The target is a putative intracellular protease/amidase from Actinomycetes.

Target sequence: MRPGRGARSPRSPQLESPLVLADIDTAAYDAVFYPGGHGPMEDLASDADSARVITETLAADKPVALVCHGPAALVATSDAPGGPPFAGRRLTAFTNAEETQGGLAAKAPWLLQDRLRELGADFVEAEPWGPHVVVDGRLLTGQNPASSLPLAQELSAALR

Starting binder: MEEFKKLDDEVLEKLLVSFLEKSLDGIPEPKVYKSEDDRLVIVPYPSKKSRESFAVFIKKKNK

All structures and binding effects described here come from computation, not measurement.

## Mutant 1

Against the target, the L16->Y/L20->Y/I58->F mutant is predicted to perform worse than the starting binder, which remains the running best. In the starting binder, helix residue L16 rests on target F33 and A152, L20 on target G36, V67, P145 and S148, and strand residue I58 on target L159. The mutant cannot be placed reliably, perhaps because three aromatic rings crowd these sites.

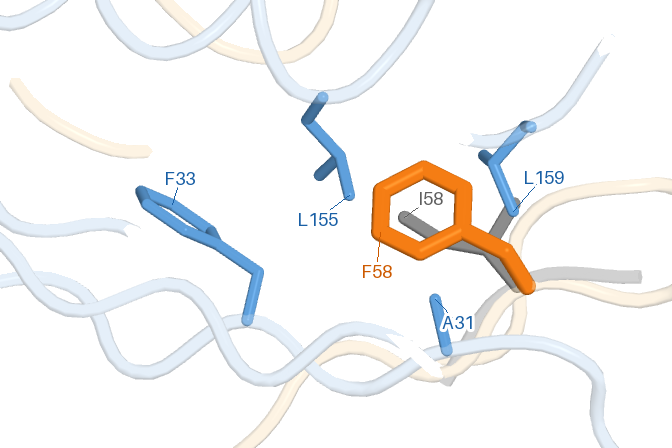
I58->F beside target A31, F33, L155 and L159, with the old side chain gray, the new one orange and target residues blue. These views use one predicted model apiece and draw its polar contacts as dashes; some don't hold up in repeat predictions, and the text doesn't count them.

## Mutant 2

D38->F/R39->Q strengthens predicted binding and is carried forward. Neither position, in the binder's second strand, holds a steady target contact before or after, so any effect is probably indirect. Elsewhere, binder E13 gains a hydrogen bond to target S156, and binder I58 gains packing against target A31 and L155. Binder contacts with target P18 disappear, as does a hydrogen bond to target D47.

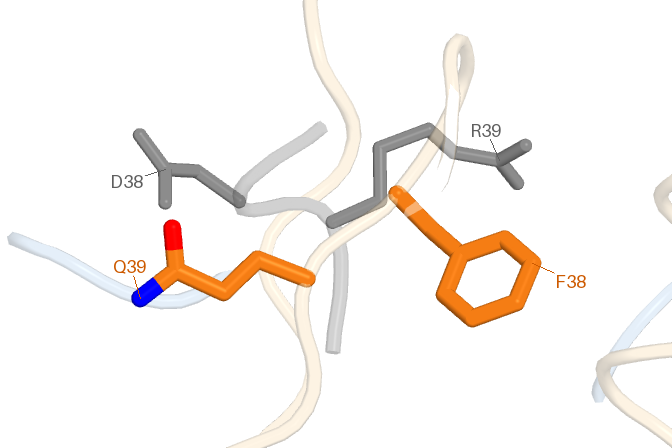
D38->F/R39->Q, with the old binder laid onto the new pose and no target residue close enough to draw.

## Mutant 3

The S47->K/F54->L/K59->L mutant is expected to be a weaker binder than the running best and is dropped. The binder's loop serine donates a hydrogen bond to target D43, whereas lysine finds no steady partner despite its complementary charge. Binder residue 54 still meets target P35, and residue 59 remains peripheral. Losing the hydrogen bond or the aromatic ring could explain the decline.

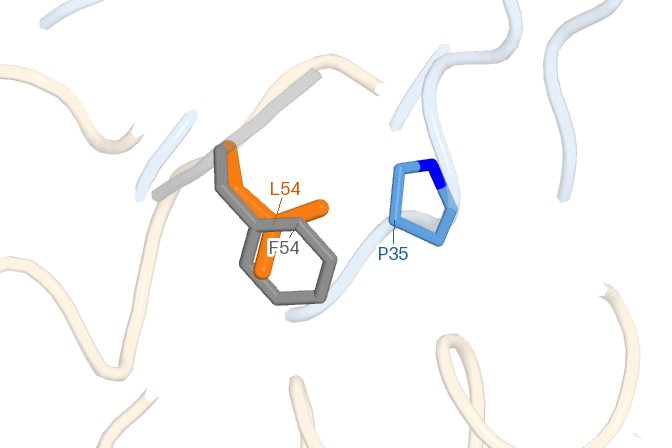
F54->L beside target P35.

## Mutant 4

L12->F/L20->A/E52->P is predicted to perform better than the running best and replaces it. Binder L12 only grazes target S156 and L159, but phenylalanine lies against both and against L155, plausibly covering more nonpolar surface on that target helix. Binder A20 gives up leucine's contact with target P145, and loop position 52 has no steady contact in either form. Binder S23 gains a hydrogen bond to the backbone of target G37, while binder I58 loses target L155 and L159.

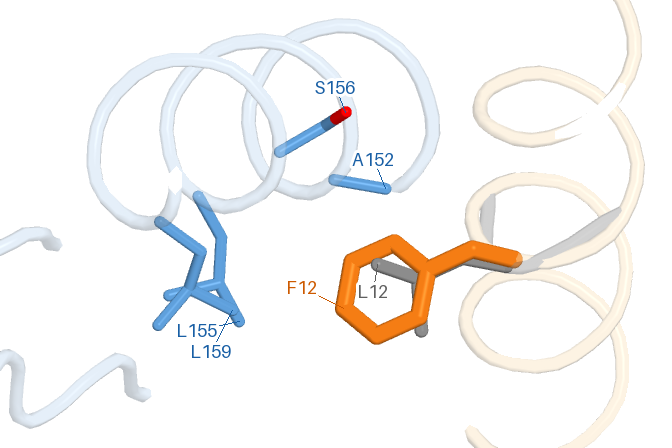
L12->F beside target A152, L155, S156 and L159.

## Mutant 5

V17->L/V43->I/V56->A sharply weakens predicted binding and is discarded. Binder L17 keeps valine's contacts with target S148 and L149, and A56 keeps its packing and backbone hydrogen bonding with target F33. Binder I43 adds target P18 to valine's partners, L19, V20, L21 and I24. However, binder D9 loses its salt bridge to target R160, and binder S23 its hydrogen bond, suggesting that the altered side chains seat the binder differently.

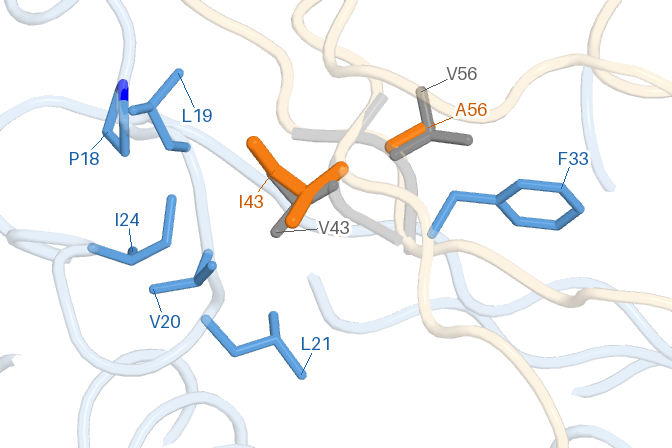
V43->I/V56->A beside target P18, L19, V20, L21, I24 and F33.

## Mutant 6

The V43->I/R51->E mutant is computed to be a far weaker binder than the running best, which stands. Binder I43 touches the same four target residues as valine. Binder E51 retains arginine's contact with target H38 and adds a hydrogen bond to its backbone, while binder S23 again loses its bond. Both mutants containing I43 fare badly, hinting that the site has little room for an extra carbon, though neither isolates that substitution.

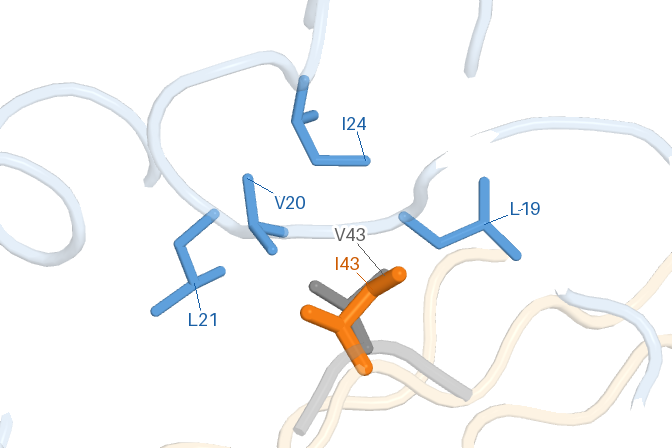
V43->I beside target L19, V20, L21 and I24.

## Mutant 7

In the predictions, F12->L/F54->V performs worse against the target than the running best and is not kept. Leucine at binder position 12 holds target S156 but loses L155 and L159, consistent with a need for the ring's reach. Binder V54 still touches target P35, although its smaller side chain may also contribute to the decline.

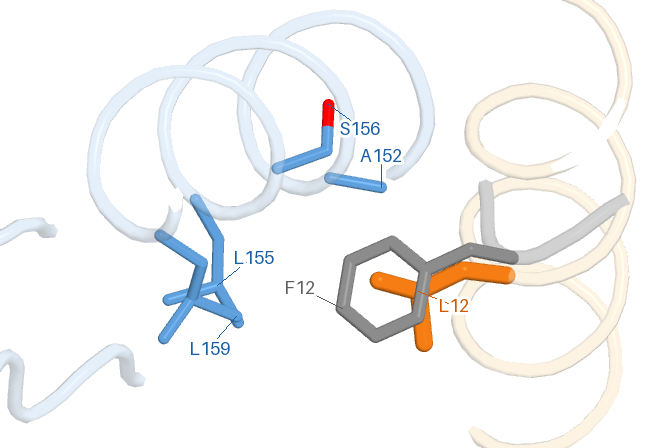
F12->L beside target A152, L155, S156 and L159.

## Mutant 8

I58->V/K63->A leaves predicted binding essentially unchanged, so the running best stays. Valine preserves the third binder strand's backbone hydrogen bonds to target D30 and A31, still packs against A31, and also touches target L159. Both isoleucine and valine are beta-branched and suit strands. The binder's terminal position 63 has no steady target contact either way.

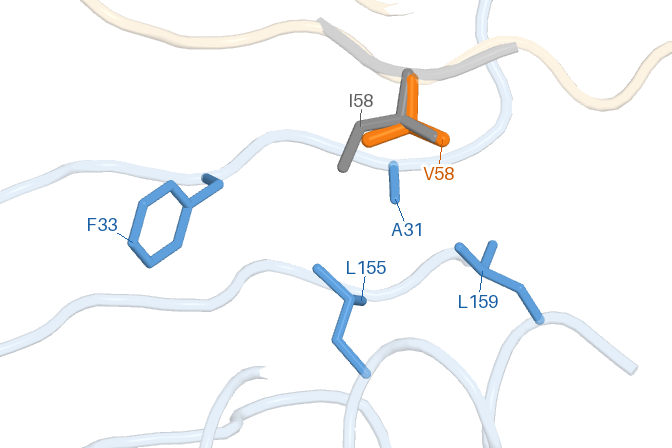
I58->V beside target A31, F33, L155 and L159.

## Mutant 9

The F12->Y/R51->Y/F57->K mutant is predicted to be a much weaker binder than the running best and is dropped. It has no dependable bound structure. Binder F57 ordinarily nestles among target L21, I24, Y29, V32 and V53, where a charged lysine would be costly to bury. That is a likely cause, but the tyrosines also alter binder residues that contact the target's L155–L159 stretch and H38.

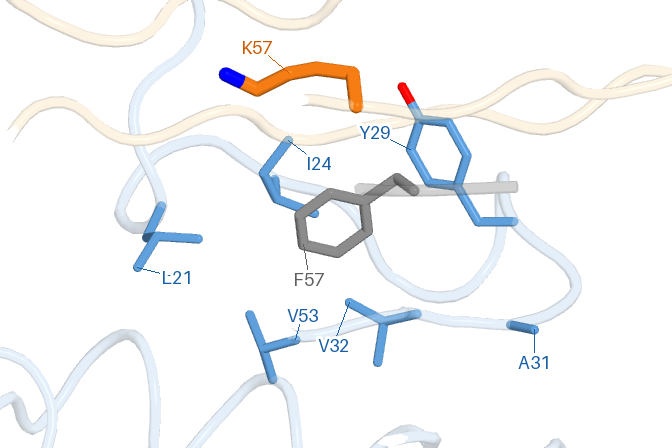
F57->K, laid onto the earlier design's pose, among target L21, I24, Y29, A31, V32 and V53.

## Mutant 10

K48->L/I58->V is expected to perform on par with the running best and is not adopted. Binder loop position 48 merely brushes target D43 as either lysine or leucine. Binder V58 again maintains the strand pairing and the contact with target A31, suggesting that isoleucine's extra carbon is dispensable.

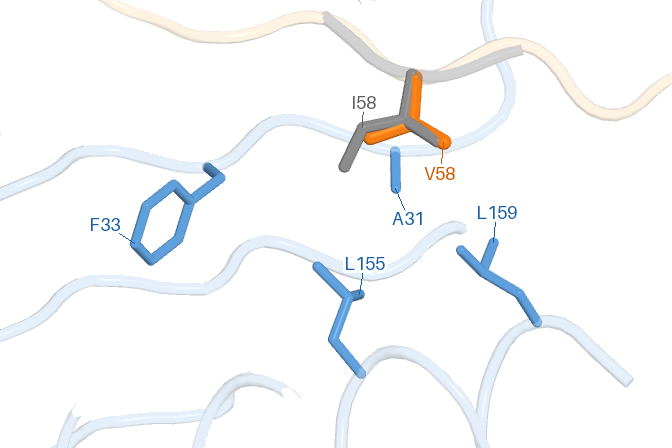
I58->V beside target A31, F33, L155 and L159.

## Mutant 11

E13->M/V43->F greatly weakens modelled binding and is set aside. Methionine at binder position 13 keeps target A152 and Q153 and reaches L149, but loses glutamate's hydrogen bond to target S156. Binder F43 has the same partners as valine despite its bulk. The hydrogen bond from binder S23 disappears, as in both I43 mutants, which fits the idea that enlarging position 43 disturbs the fit.

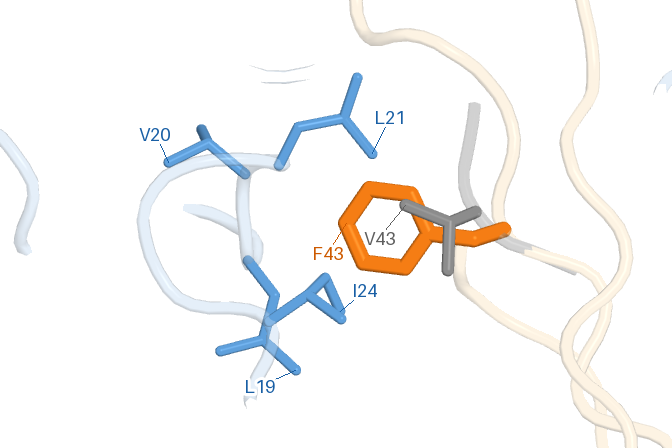
V43->F beside target L19, V20, L21 and I24.

## Mutant 12

The D9->F/I58->D mutant is predicted to bind far more weakly than the running best, which is retained. No reliable complex emerges. Phenylalanine cannot reproduce binder D9's salt bridge to target R160 or its hydrogen bond to target S156. Aspartate at binder position 58 would bring a charge against target A31, next to the acidic D30. Either change could be damaging.

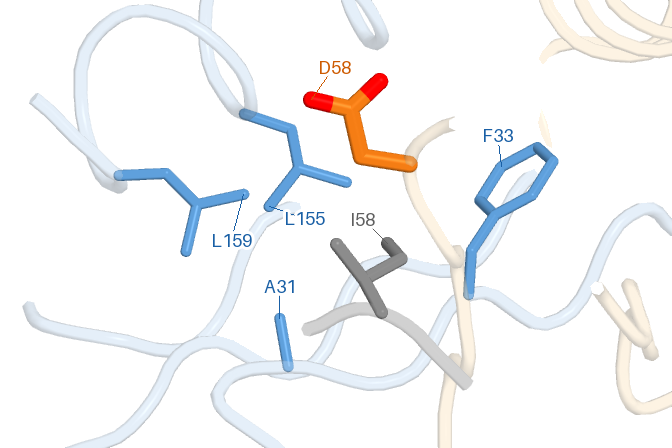
I58->D, laid onto the earlier design's pose, beside target A31, F33, L155 and L159.

## Mutant 13

Against the target, F12->A/E13->D is computed to perform worse than the running best and is discarded. Binder A12 has none of phenylalanine's steady contacts. Binder D13 still hydrogen-bonds to target S156 but loses glutamate's packing against A152, Q153 and S156. The salt bridge to target R160 also disappears. The shorter side chains apparently loosen the fit between binder and target helices.

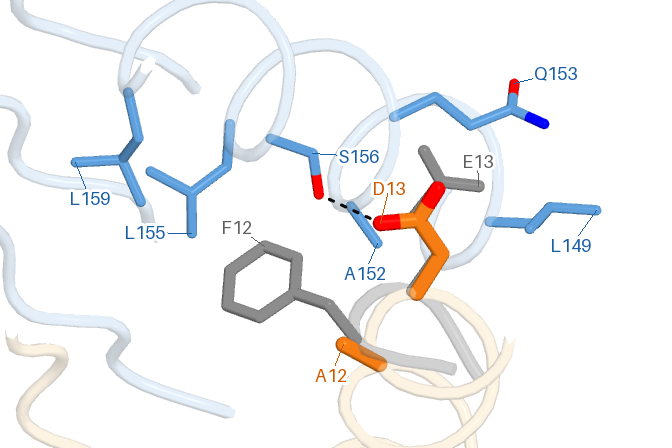
F12->A/E13->D beside target L149, A152, Q153, L155, S156 and L159.

## Mutant 14

D9->E/Y45->I strengthens predicted binding and becomes the running best. Binder E9 preserves the salt bridge to target R160, though not the hydrogen bond to S156. On the binder's second strand, I45 gives up tyrosine's contact with target D43 and hydrogen bond to D47, keeps packing against L44 and D47, and gains L21 and Y34. Better nonpolar packing may outweigh the lost bonds, but the two substitutions cannot be credited separately.

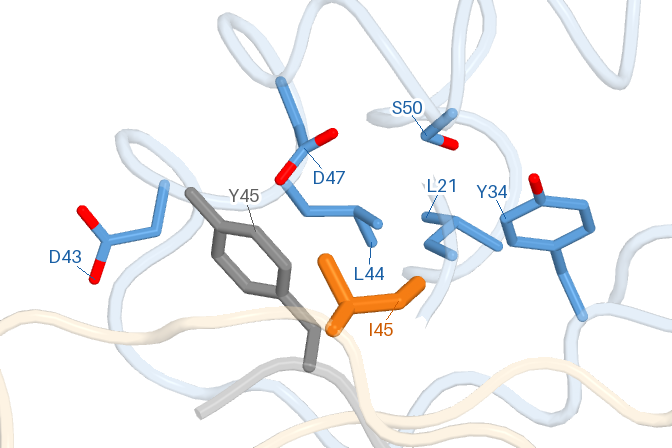
Y45->I among target L21, Y34, D43, L44, D47 and S50.

## Mutant 15

The V41->E/P44->E mutant is about the same as the running best in predicted binding and is not carried forward. Binder E41 retains valine's packing against target Y29, adds a hydrogen bond to it and reaches target L19. Binder position 44 remains marginal. The cost of stripping water from glutamate may offset the new contacts.

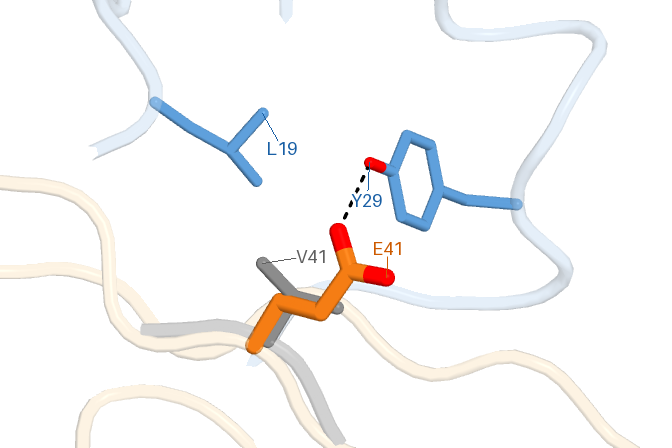
V41->E beside target L19 and Y29.

## Mutant 16

V41->A/I58->K is predicted to perform far worse than the running best and is dropped. Its position on the target is uncertain. Alanine shortens the binder side chain that meets target Y29, while lysine places a charge where binder I58 meets target A31. As with aspartate, a charge at position 58 may disrupt strand pairing, though neither is tested alone.

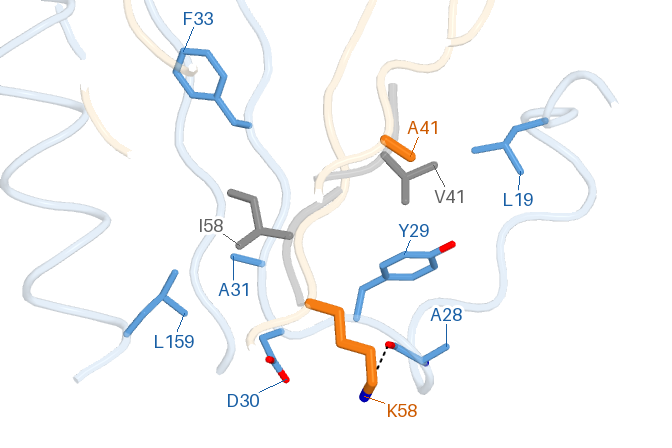
V41->A/I58->K beside target L19, A28, Y29, D30, A31, F33 and L159.

## What the target wants

The best design overall is mutant 14, carrying D9->E/L12->F/L20->A/D38->F/R39->Q/Y45->I/E52->P. Its modelled interface is confident, and it is predicted to bind far better than the starting binder.

Final binder: MEEFKKLDEEVFEKLLVSFAEKSLDGIPEPKVYKSEDFQLVIVPIPSKKSRPSFAVFIKKKNK

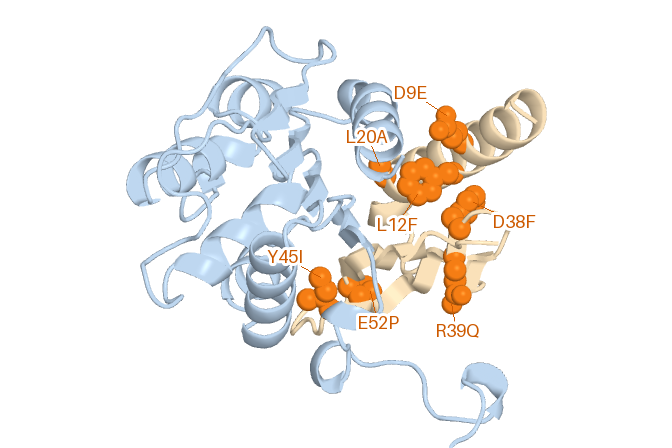
The final complex, with the target pale blue, the binder pale orange and side chains that differ from the start as orange spheres.

The predictions favor a binder whose third strand pairs with the target backbone at D30, A31 and F33, surrounded by nonpolar packing. Binder F57 occupies the hydrophobic site around target L21, I24 and V32, flanked by a compact valine at binder position 43 and isoleucine at 45. Position 58 accepts isoleucine or valine, and phenylalanine is preferred at 54, against target P35.

On the binder helix, the predictions favor an acidic residue at 9 for target R160, phenylalanine at 12 for target L155 and L159, and glutamate at 13 for target S156. Binder L16 and V17 extend the packing, while binder S23 and S47 hydrogen-bond to target G37 and D43.

The changes to avoid, all inferred from combined substitutions, are enlarging binder position 43, shrinking 12 or 54, placing charge at 57 or 58, and introducing aromatic rings at 16, 20 and 58 together.